# Designing a minibinder for an MmcQ/YjbR family protein

The target is the MmcQ/YjbR family DNA-binding protein from Pseudoramibacter alactolyticus.

Target sequence: MKDLRRQVEVWLAAENGDAPEYLWAKFPNHAVFRRKDNRKWYALVAEVPREKLGLAEKAPVPVLVVKCEPFLKDLLLEMPGYRPAYHMNKEHWITVLLDGSVPFEKIVEHLAMSRELAGGKK

Starting binder sequence: MNFEKMTKEDIEKLIEKVEKMDDKEIEKFVDDLNDGVQDREIGIEDEAIIAKAERLSAEVMIVIDDNPKKAKELALKILRLMLENR

In silico complex, binder last:
């Protein structure tokens, strides 16, 4: 549990064969995950200053940003460990803190749901 | 916003509208545009052109907070790719 980002990346490789892509030289730790079959984005893993998430501290925290249905998103935003989407469209994405406030089993559910929402072709 | 179904005329009108947008309007618009690019729903089939749109979209995501005028310029480049590839 100490390195949830690593756990997420390991799980994504094992379950889906998906590897991180690094698209920004200025943000070398921002990792994008897309489905191999349709190349649609479904997750961003990053280190983000807490202040950019509306939190009081400045120290960075690892986050996962995933697609989320609007009704569920509104419910999750009332719970610890969830914040409005970082960089992504706030209507369709949500930020999950990878600091232990959300259990790994729940994080896996969010990843699976996001990947399904990014299912395009059928 | 459904970019896939836009005709050349729809895109031309959208470009004119975007050119007049203020910073707050651009912020909302680029969210929609980036979704379209990330979902590969911009009405372009050429992979090289899609890759160019993705690189532009990634830059928009970074600059929007600090330089909405630059974000607008980049967004307009994506729209022109869509227009030219209809």
């Amino acid at each position: 549990m100490k390195d949830l980002r690593r756990q997420v990346e390991v799980w994504l490789a094992a379950e889906n064969g998906d590897a991180p892509e690094y698209l920004w030289a200025k943000f070398p730790n921002h990792a994008v995950f897309r489905r191999k079959d349709n190349r649609k984005w479904y997750a961003l893993v990053a280190e983000v200053p807490r202040e950019k998430l509306g939190l009081a501290e400045k120290a960075p925290v690892p986050v996962l940003v995933v697609k989320c249905e609007p009704f569920l998103k509104d419910l999750l935003l009332e719970m610890p460990g969830y914040r409005p989407a970082y960089h992504m469209n706030k209507e369709h994405w949500i930020t999950v803190l990878l600091d232990g406030s959300v259990p790994f089993e729940k994080i896996v559910e969010h990843l699976a749901m996001s990947r399904e929402l990014a299912g395009g072709k059928k | 916003m459904n970019f896939e179904k836009m005709t050349k005329e729809d895109i031309e009108k959208l470009i004119e509208k975007v050119e007049k947008m203020d910073d707050k309007e651009i912020e909302k618009f680029v969210d929609d545009l980036n979704d379209g690019v990330q979902d590969r729903e911009i009405g372009i089939e050429d992979e090289a052109i899609i890759a160019k749109a993705e690189r532009l979209s990634a830059e928009v995501m970074i600059v929007i907070d600090d330089n909405p005028k630059k974000a607008k310029e980049l967004a307009l480049k994506i729209l022109r790719l869509m227009l030219e590839n209809r």

All structures and effects described here are computed predictions, judged at the binding interface rather than measured.

## 1. Gln38Trp

Problem: With the starting design as the reference, what does Gln38Trp do in the binder's second helix?

Solution: The substitution is predicted to be harmless but brings no gain. Gln38 rests against the target's Trp41 and shares a backbone hydrogen bond with it, whereas tryptophan only grazes that residue. A salt bridge from binder Lys28 to target Glu91 also goes, apparently at little cost.

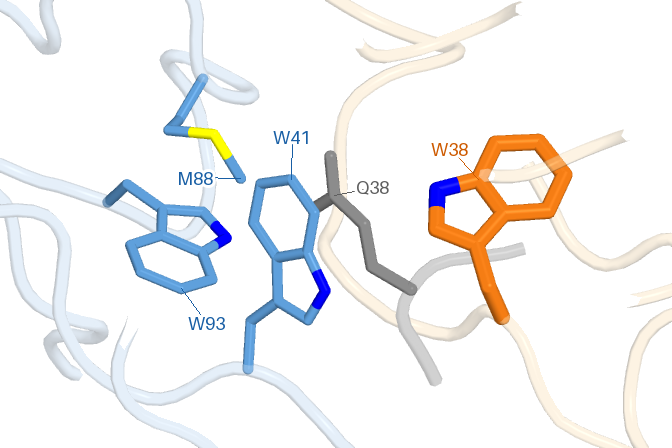
Gln38Trp near target Trp41, Met88 and Trp93, with the old side chain gray, the new one orange and target residues blue. Throughout, dashed lines are the polar contacts of just the one model drawn; some don't hold up in repeat predictions, and the text doesn't count them.

## 2. Glu54Gln

Problem: How does the binder's third helix take Glu54Gln?

Solution: Predicted affinity falls. Glu54 forms a salt bridge with the target's Arg34, while neutral glutamine offers only a hydrogen bond, suggesting that the charge matters. Binder Gln38 also loses its backbone bond to target Trp41, and the Lys28 bridge disappears.

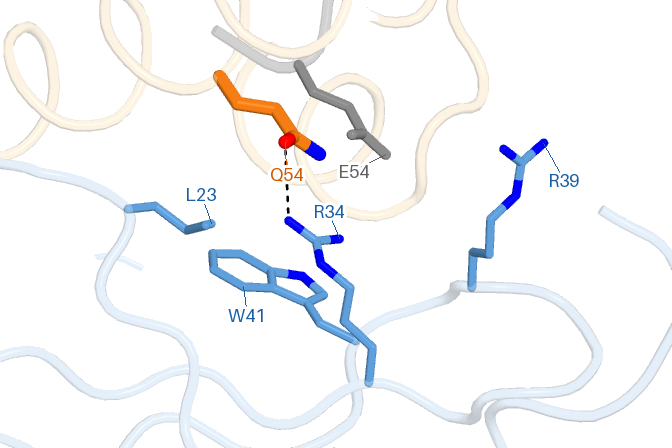
Glu54Gln with target Leu23, Arg34, Arg39 and Trp41.

## 3. Asp39Asn and Ala58Pro

Problem: What happens with Asp39Asn in the second helix and Ala58Pro in the third?

Solution: This mutant is a poorer predicted binder. Asparagine reduces Asp39's salt bridge with target Lys67 to a hydrogen bond. Proline touches the target's Trp24 and Trp41 but loses alanine's backbone hydrogen bond to Trp24, and it may strain the helix. Either substitution could be responsible.

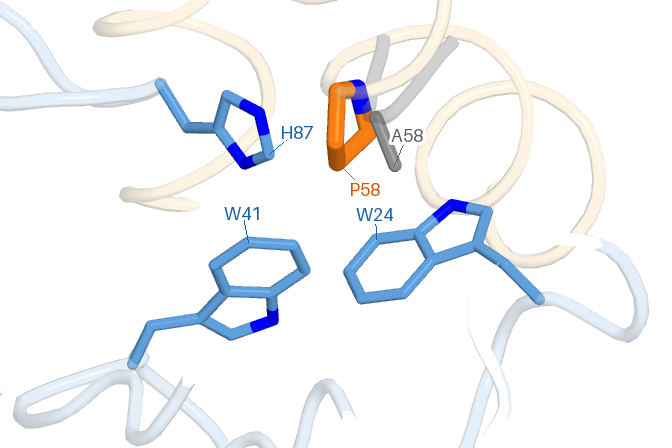
Ala58Pro near target Trp24, Trp41 and His87, with the earlier binder overlaid on the new pose.

## 4. Met61Glu

Problem: How does Met61Glu, in the third helix, affect the design?

Solution: Computed binding goes down. Met61 nestles among the target's Trp24, Trp41, His87 and Met88. Glutamate keeps only His87, adding a backbone hydrogen bond to it. A charged group is probably a poor replacement for a flexible, oily chain in this largely nonpolar pocket.

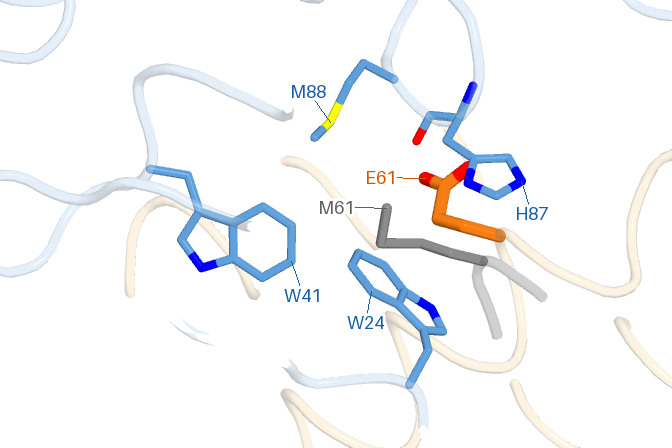
Met61Glu among target Trp24, Trp41, His87 and Met88.

## 5. Asp39Tyr

Problem: What follows from Asp39Tyr alone?

Solution: It is predicted to be harmful. Aspartate lies against the target's Lys40 and pairs with Lys67, while tyrosine finds no lasting partner. The binder shifts, and its Asp35 leaves target Asn89 and takes over the bridge to Lys67. That rearrangement seems not to repay the loss of the original pairing.

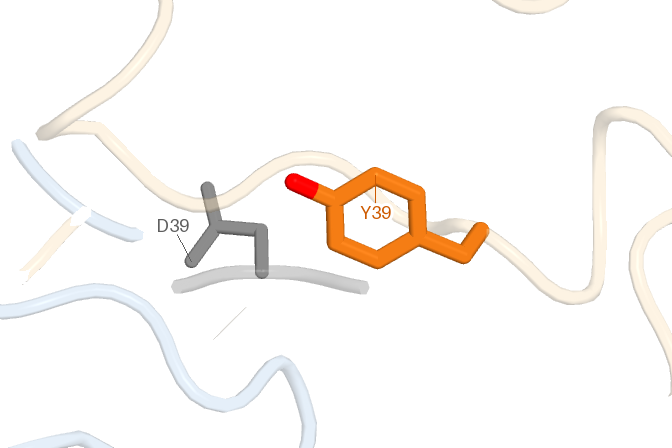
Asp39Tyr, with the earlier binder overlaid on the new pose and no target residue close enough to draw.

## 6. Asp31Val and Asp39Tyr

Problem: What if Asp31Val, also in the second helix, accompanies Asp39Tyr?

Solution: Predicted affinity falls sharply. In the reference, Asp31 sits against the target's Asn89 and Asp39 pairs with Lys67. The mutant cannot be placed reliably on the target, so its contacts are unknown. Since Asp39Tyr alone does less damage, valine probably adds to the harm in this combination.

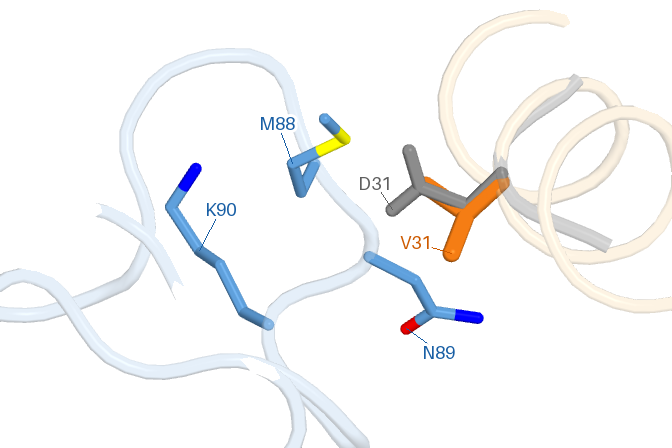
Asp31Val near target Met88, Asn89 and Lys90, with the mutant overlaid on the reference pose.

## 7. Met61Asp

Problem: How does Met61Asp compare with the reference?

Solution: The result is a poorer predicted binder. Aspartate touches the target's His87 but gives up methionine's contacts with Trp24, Trp41 and Met88. Both acids now point to the same inference: this pocket prefers a nonpolar side chain that can fill it.

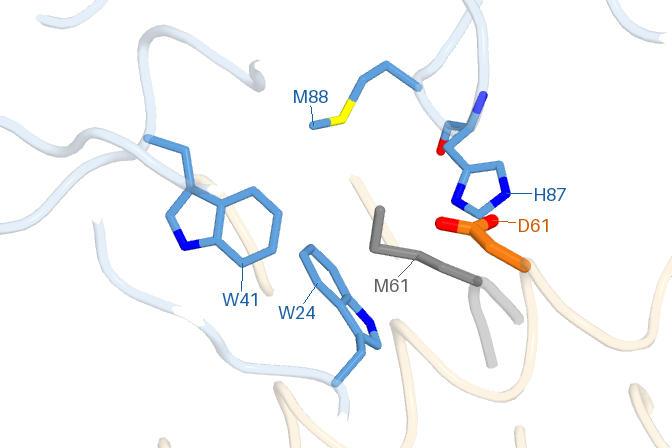
Met61Asp with target Trp24, Trp41, His87 and Met88.

## 8. Gln38Leu

Problem: What does Gln38Leu do in the second helix?

Solution: Predicted affinity rises, and this mutant becomes the reference. Glutamine leans on the target's Trp41, whereas leucine reaches Met88 as well. A medium-sized nonpolar chain plausibly fits here better than a polar amide or a bulky tryptophan. Binder Asp31 also gains a backbone hydrogen bond to target Asn89, although Asp35 loses its bond to His92.

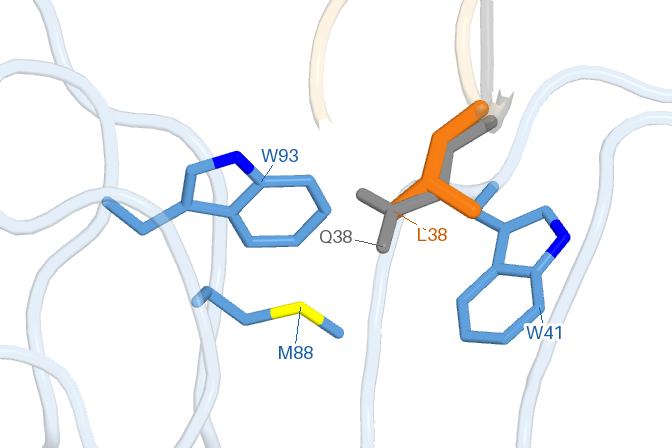
Gln38Leu beside target Trp41, Met88 and Trp93.

## 9. Asp39Glu and Arg40Asn

Problem: With Leu38 in place, what comes of Asp39Glu plus Arg40Asn in the following loop?

Solution: Computed binding goes down steeply. In the reference, Asp39 pairs with the target's Lys67, and binder Arg40 lies against target Arg39, near the like charges of that residue and Arg34. Keeping the acid while removing a repulsion looks reasonable, yet no trustworthy complex emerges. The two effects cannot be separated.

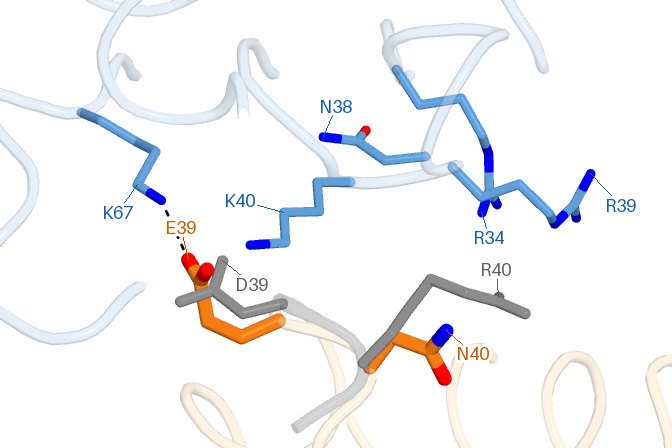
Asp39Glu and Arg40Asn near target Arg34, Asn38, Arg39, Lys40 and Lys67.

## 10. Asp35Phe

Problem: How does the second helix respond to Asp35Phe?

Solution: The substitution is predicted to be harmful. Asp35 hydrogen-bonds to the target's Asn89 and Trp93. Phenylalanine touches both, along with His92, but its ring cannot replace those bonds. Polar pairing seems to be worth more here than added surface.

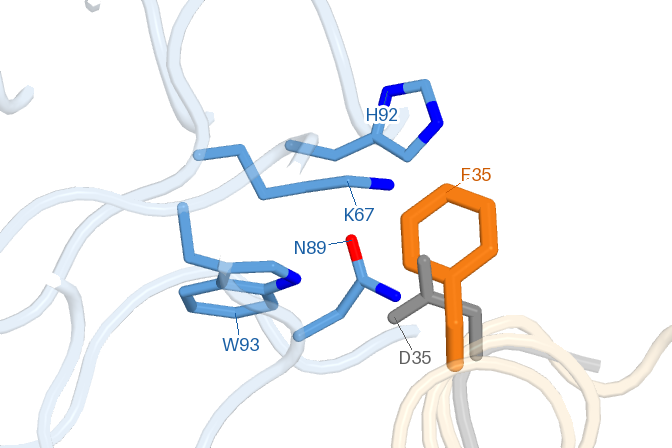
Asp35Phe with target Lys67, Asn89, His92 and Trp93.

## 11. Glu54Asp and Val60Ser

Problem: What is the joint effect of Glu54Asp and Val60Ser in the third helix?

Solution: The pair gives a better predicted binder, and both substitutions join Leu38 in the reference. Aspartate retains the salt bridge to target Arg34 and now also touches and hydrogen-bonds to Trp41. Neither valine nor serine at position 60 engages the target consistently.

Elsewhere, the Lys28 bridge returns, and binder Asp32 and Arg40 gain hydrogen bonds to target Asn89 and the Asn38 backbone, respectively. The shorter acid is a plausible cause of the improvement, but it is not tested alone.

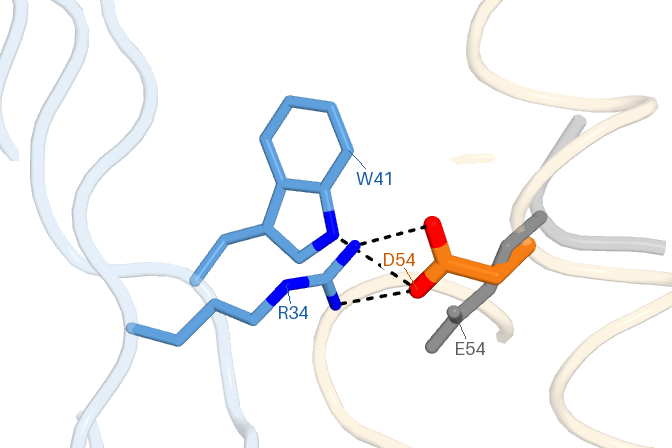
Glu54Asp beside target Arg34 and Trp41.

## 12. Glu27Lys

Problem: What does the charge reversal Glu27Lys do in the second helix?

Solution: Computed binding stays about level, and the reference keeps Glu27. Neither side chain holds on to the target, which probably explains the indifference.

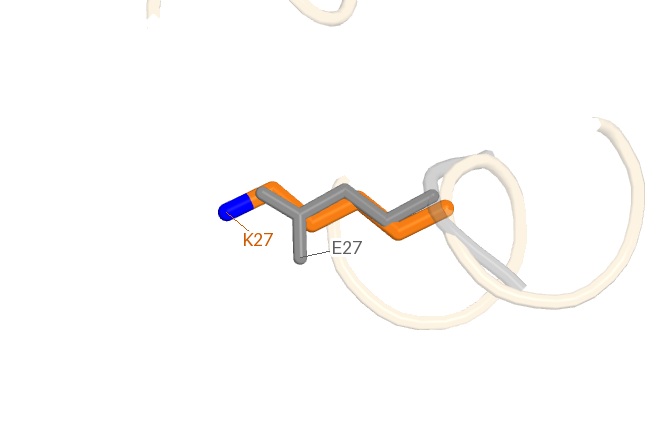
Glu27Lys, with no target residue near enough to show.

## 13. Glu41Lys

Problem: And what about Glu41Lys, in the loop between the second and third helices?

Solution: This substitution is predicted to be helpful and is carried into the reference. Although Glu41 pairs with target Lys40 in the starting design, it only brushes that residue by this stage, as does the new lysine. Binder Asp31 gains a hydrogen bond to the backbone of target Lys90, while Asp35 loses one to Asn89. The contacts do not clearly explain the gain.

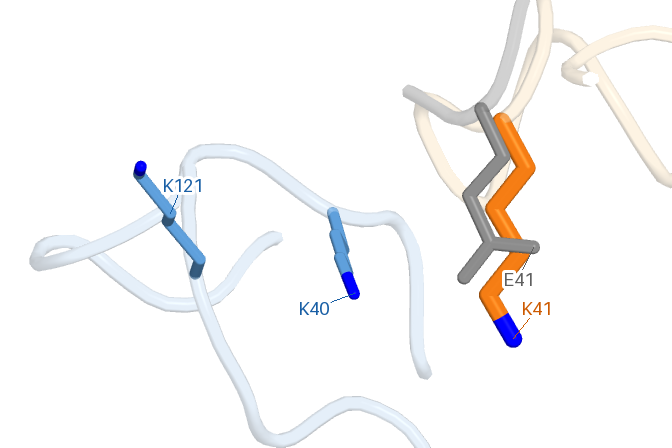
Glu41Lys near target Lys40 and Lys121.

## 14. Ile62Val

Problem: How does Ile62Val fare in the third helix?

Solution: It is predicted to be harmless, with no real gain, so Ile62 stays. Valine keeps isoleucine's contacts with the target's Trp24 and Phe27 and also meets His87. These aromatic rings appear to accept either branched nonpolar chain.

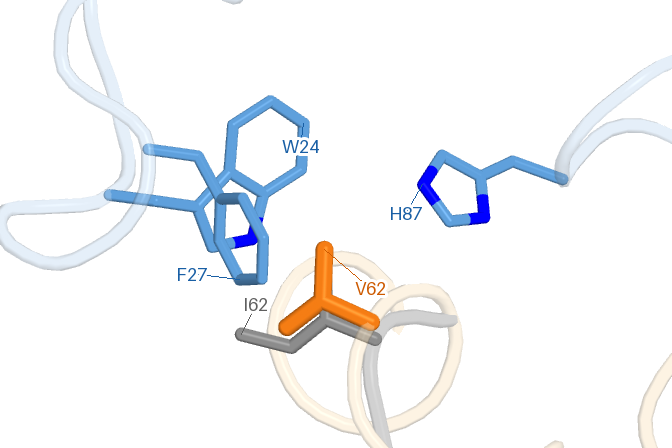
Ile62Val against target Trp24, Phe27 and His87.

## 15. Glu59Leu

Problem: What is the effect of Glu59Leu on the same helix?

Solution: Predicted affinity falls. Glutamate and leucine both merely skim the target's Trp24, so the added hydrophobicity finds little to bury. Binder Asp31 loses its bond to the backbone of target Lys90, but nothing at position 59 itself accounts for the drop.

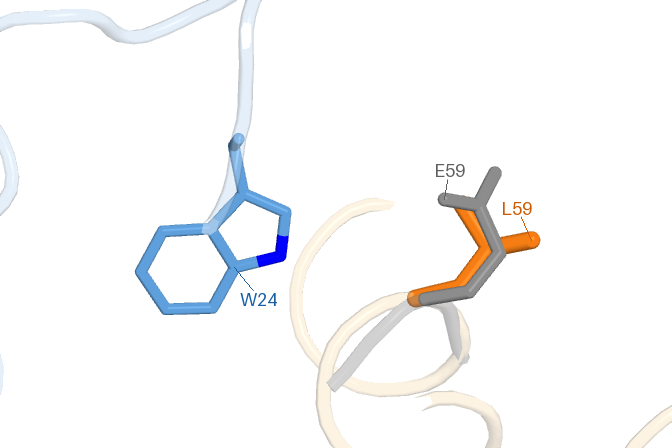
Glu59Leu near target Trp24.

## 16. Leu38Val

Problem: What does Leu38Val do to the reference?

Solution: The mutant is a far poorer predicted binder. Like leucine, valine contacts the target's Trp41 and Met88 and shares a backbone hydrogen bond with Trp41. Nearby, however, binder Asp31, Asp32 and Asp35 lose hydrogen bonds to target Lys90, Asn89 and Trp93, respectively. Valine is shorter and less suited to helices, so it may change how the whole second helix sits.

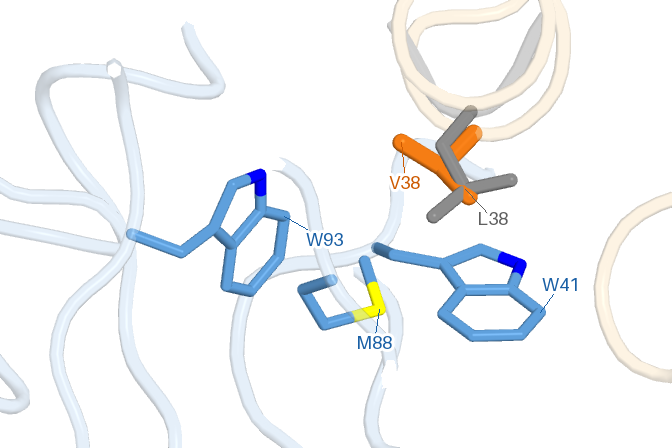
Leu38Val beside target Trp41, Met88 and Trp93.

## What the predictions favor

The best design is mutant 13, which carries Gln38Leu, Glu41Lys, Glu54Asp and Val60Ser. It is a far better predicted binder than the starting design, and its interface is modelled with confidence.

Final binder sequence: MNFEKMTKEDIEKLIEKVEKMDDKEIEKFVDDLNDGVLDRKIGIEDEAIIAKADRLSAESMIVIDDNPKKAKELALKILRLMLENR

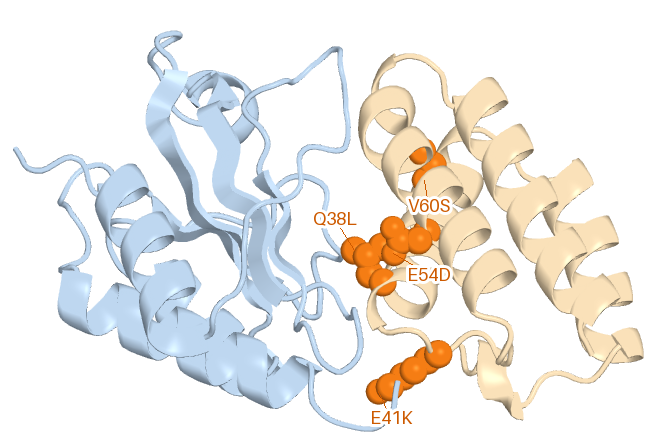
The final complex, with the target pale blue, the binder pale orange and the side chains that differ from the start shown as orange spheres.

The predictions favor a nonpolar center. Binder Leu38 and Met61 cover the target's Trp41 and Met88, with Met61 also reaching His87. Binder Ala58 lies against target Trp24 and Trp41, while isoleucine or valine at 62 meets Trp24 and Phe27. Shape seems to matter at 38, where leucine outperforms glutamine, tryptophan and valine.

Around that center, the predictions favor short acids. Binder Asp39 pairs with target Lys67, and Asp54 with Arg34. Binder Asp31, Asp32 and Asp35 hydrogen-bond to the target's stretch from Asn89 to Trp93. Lysine is preferred to glutamate at binder position 41, for unclear reasons.

The changes to avoid, by these predictions, are acids at 61, valine at 38, aromatic rings at 35 or 39, loss of the charge at 54 and leucine at 59. Valine at 31, proline at 58, asparagine or glutamate at 39 and asparagine at 40 also deserve caution, though each is seen only alongside another substitution.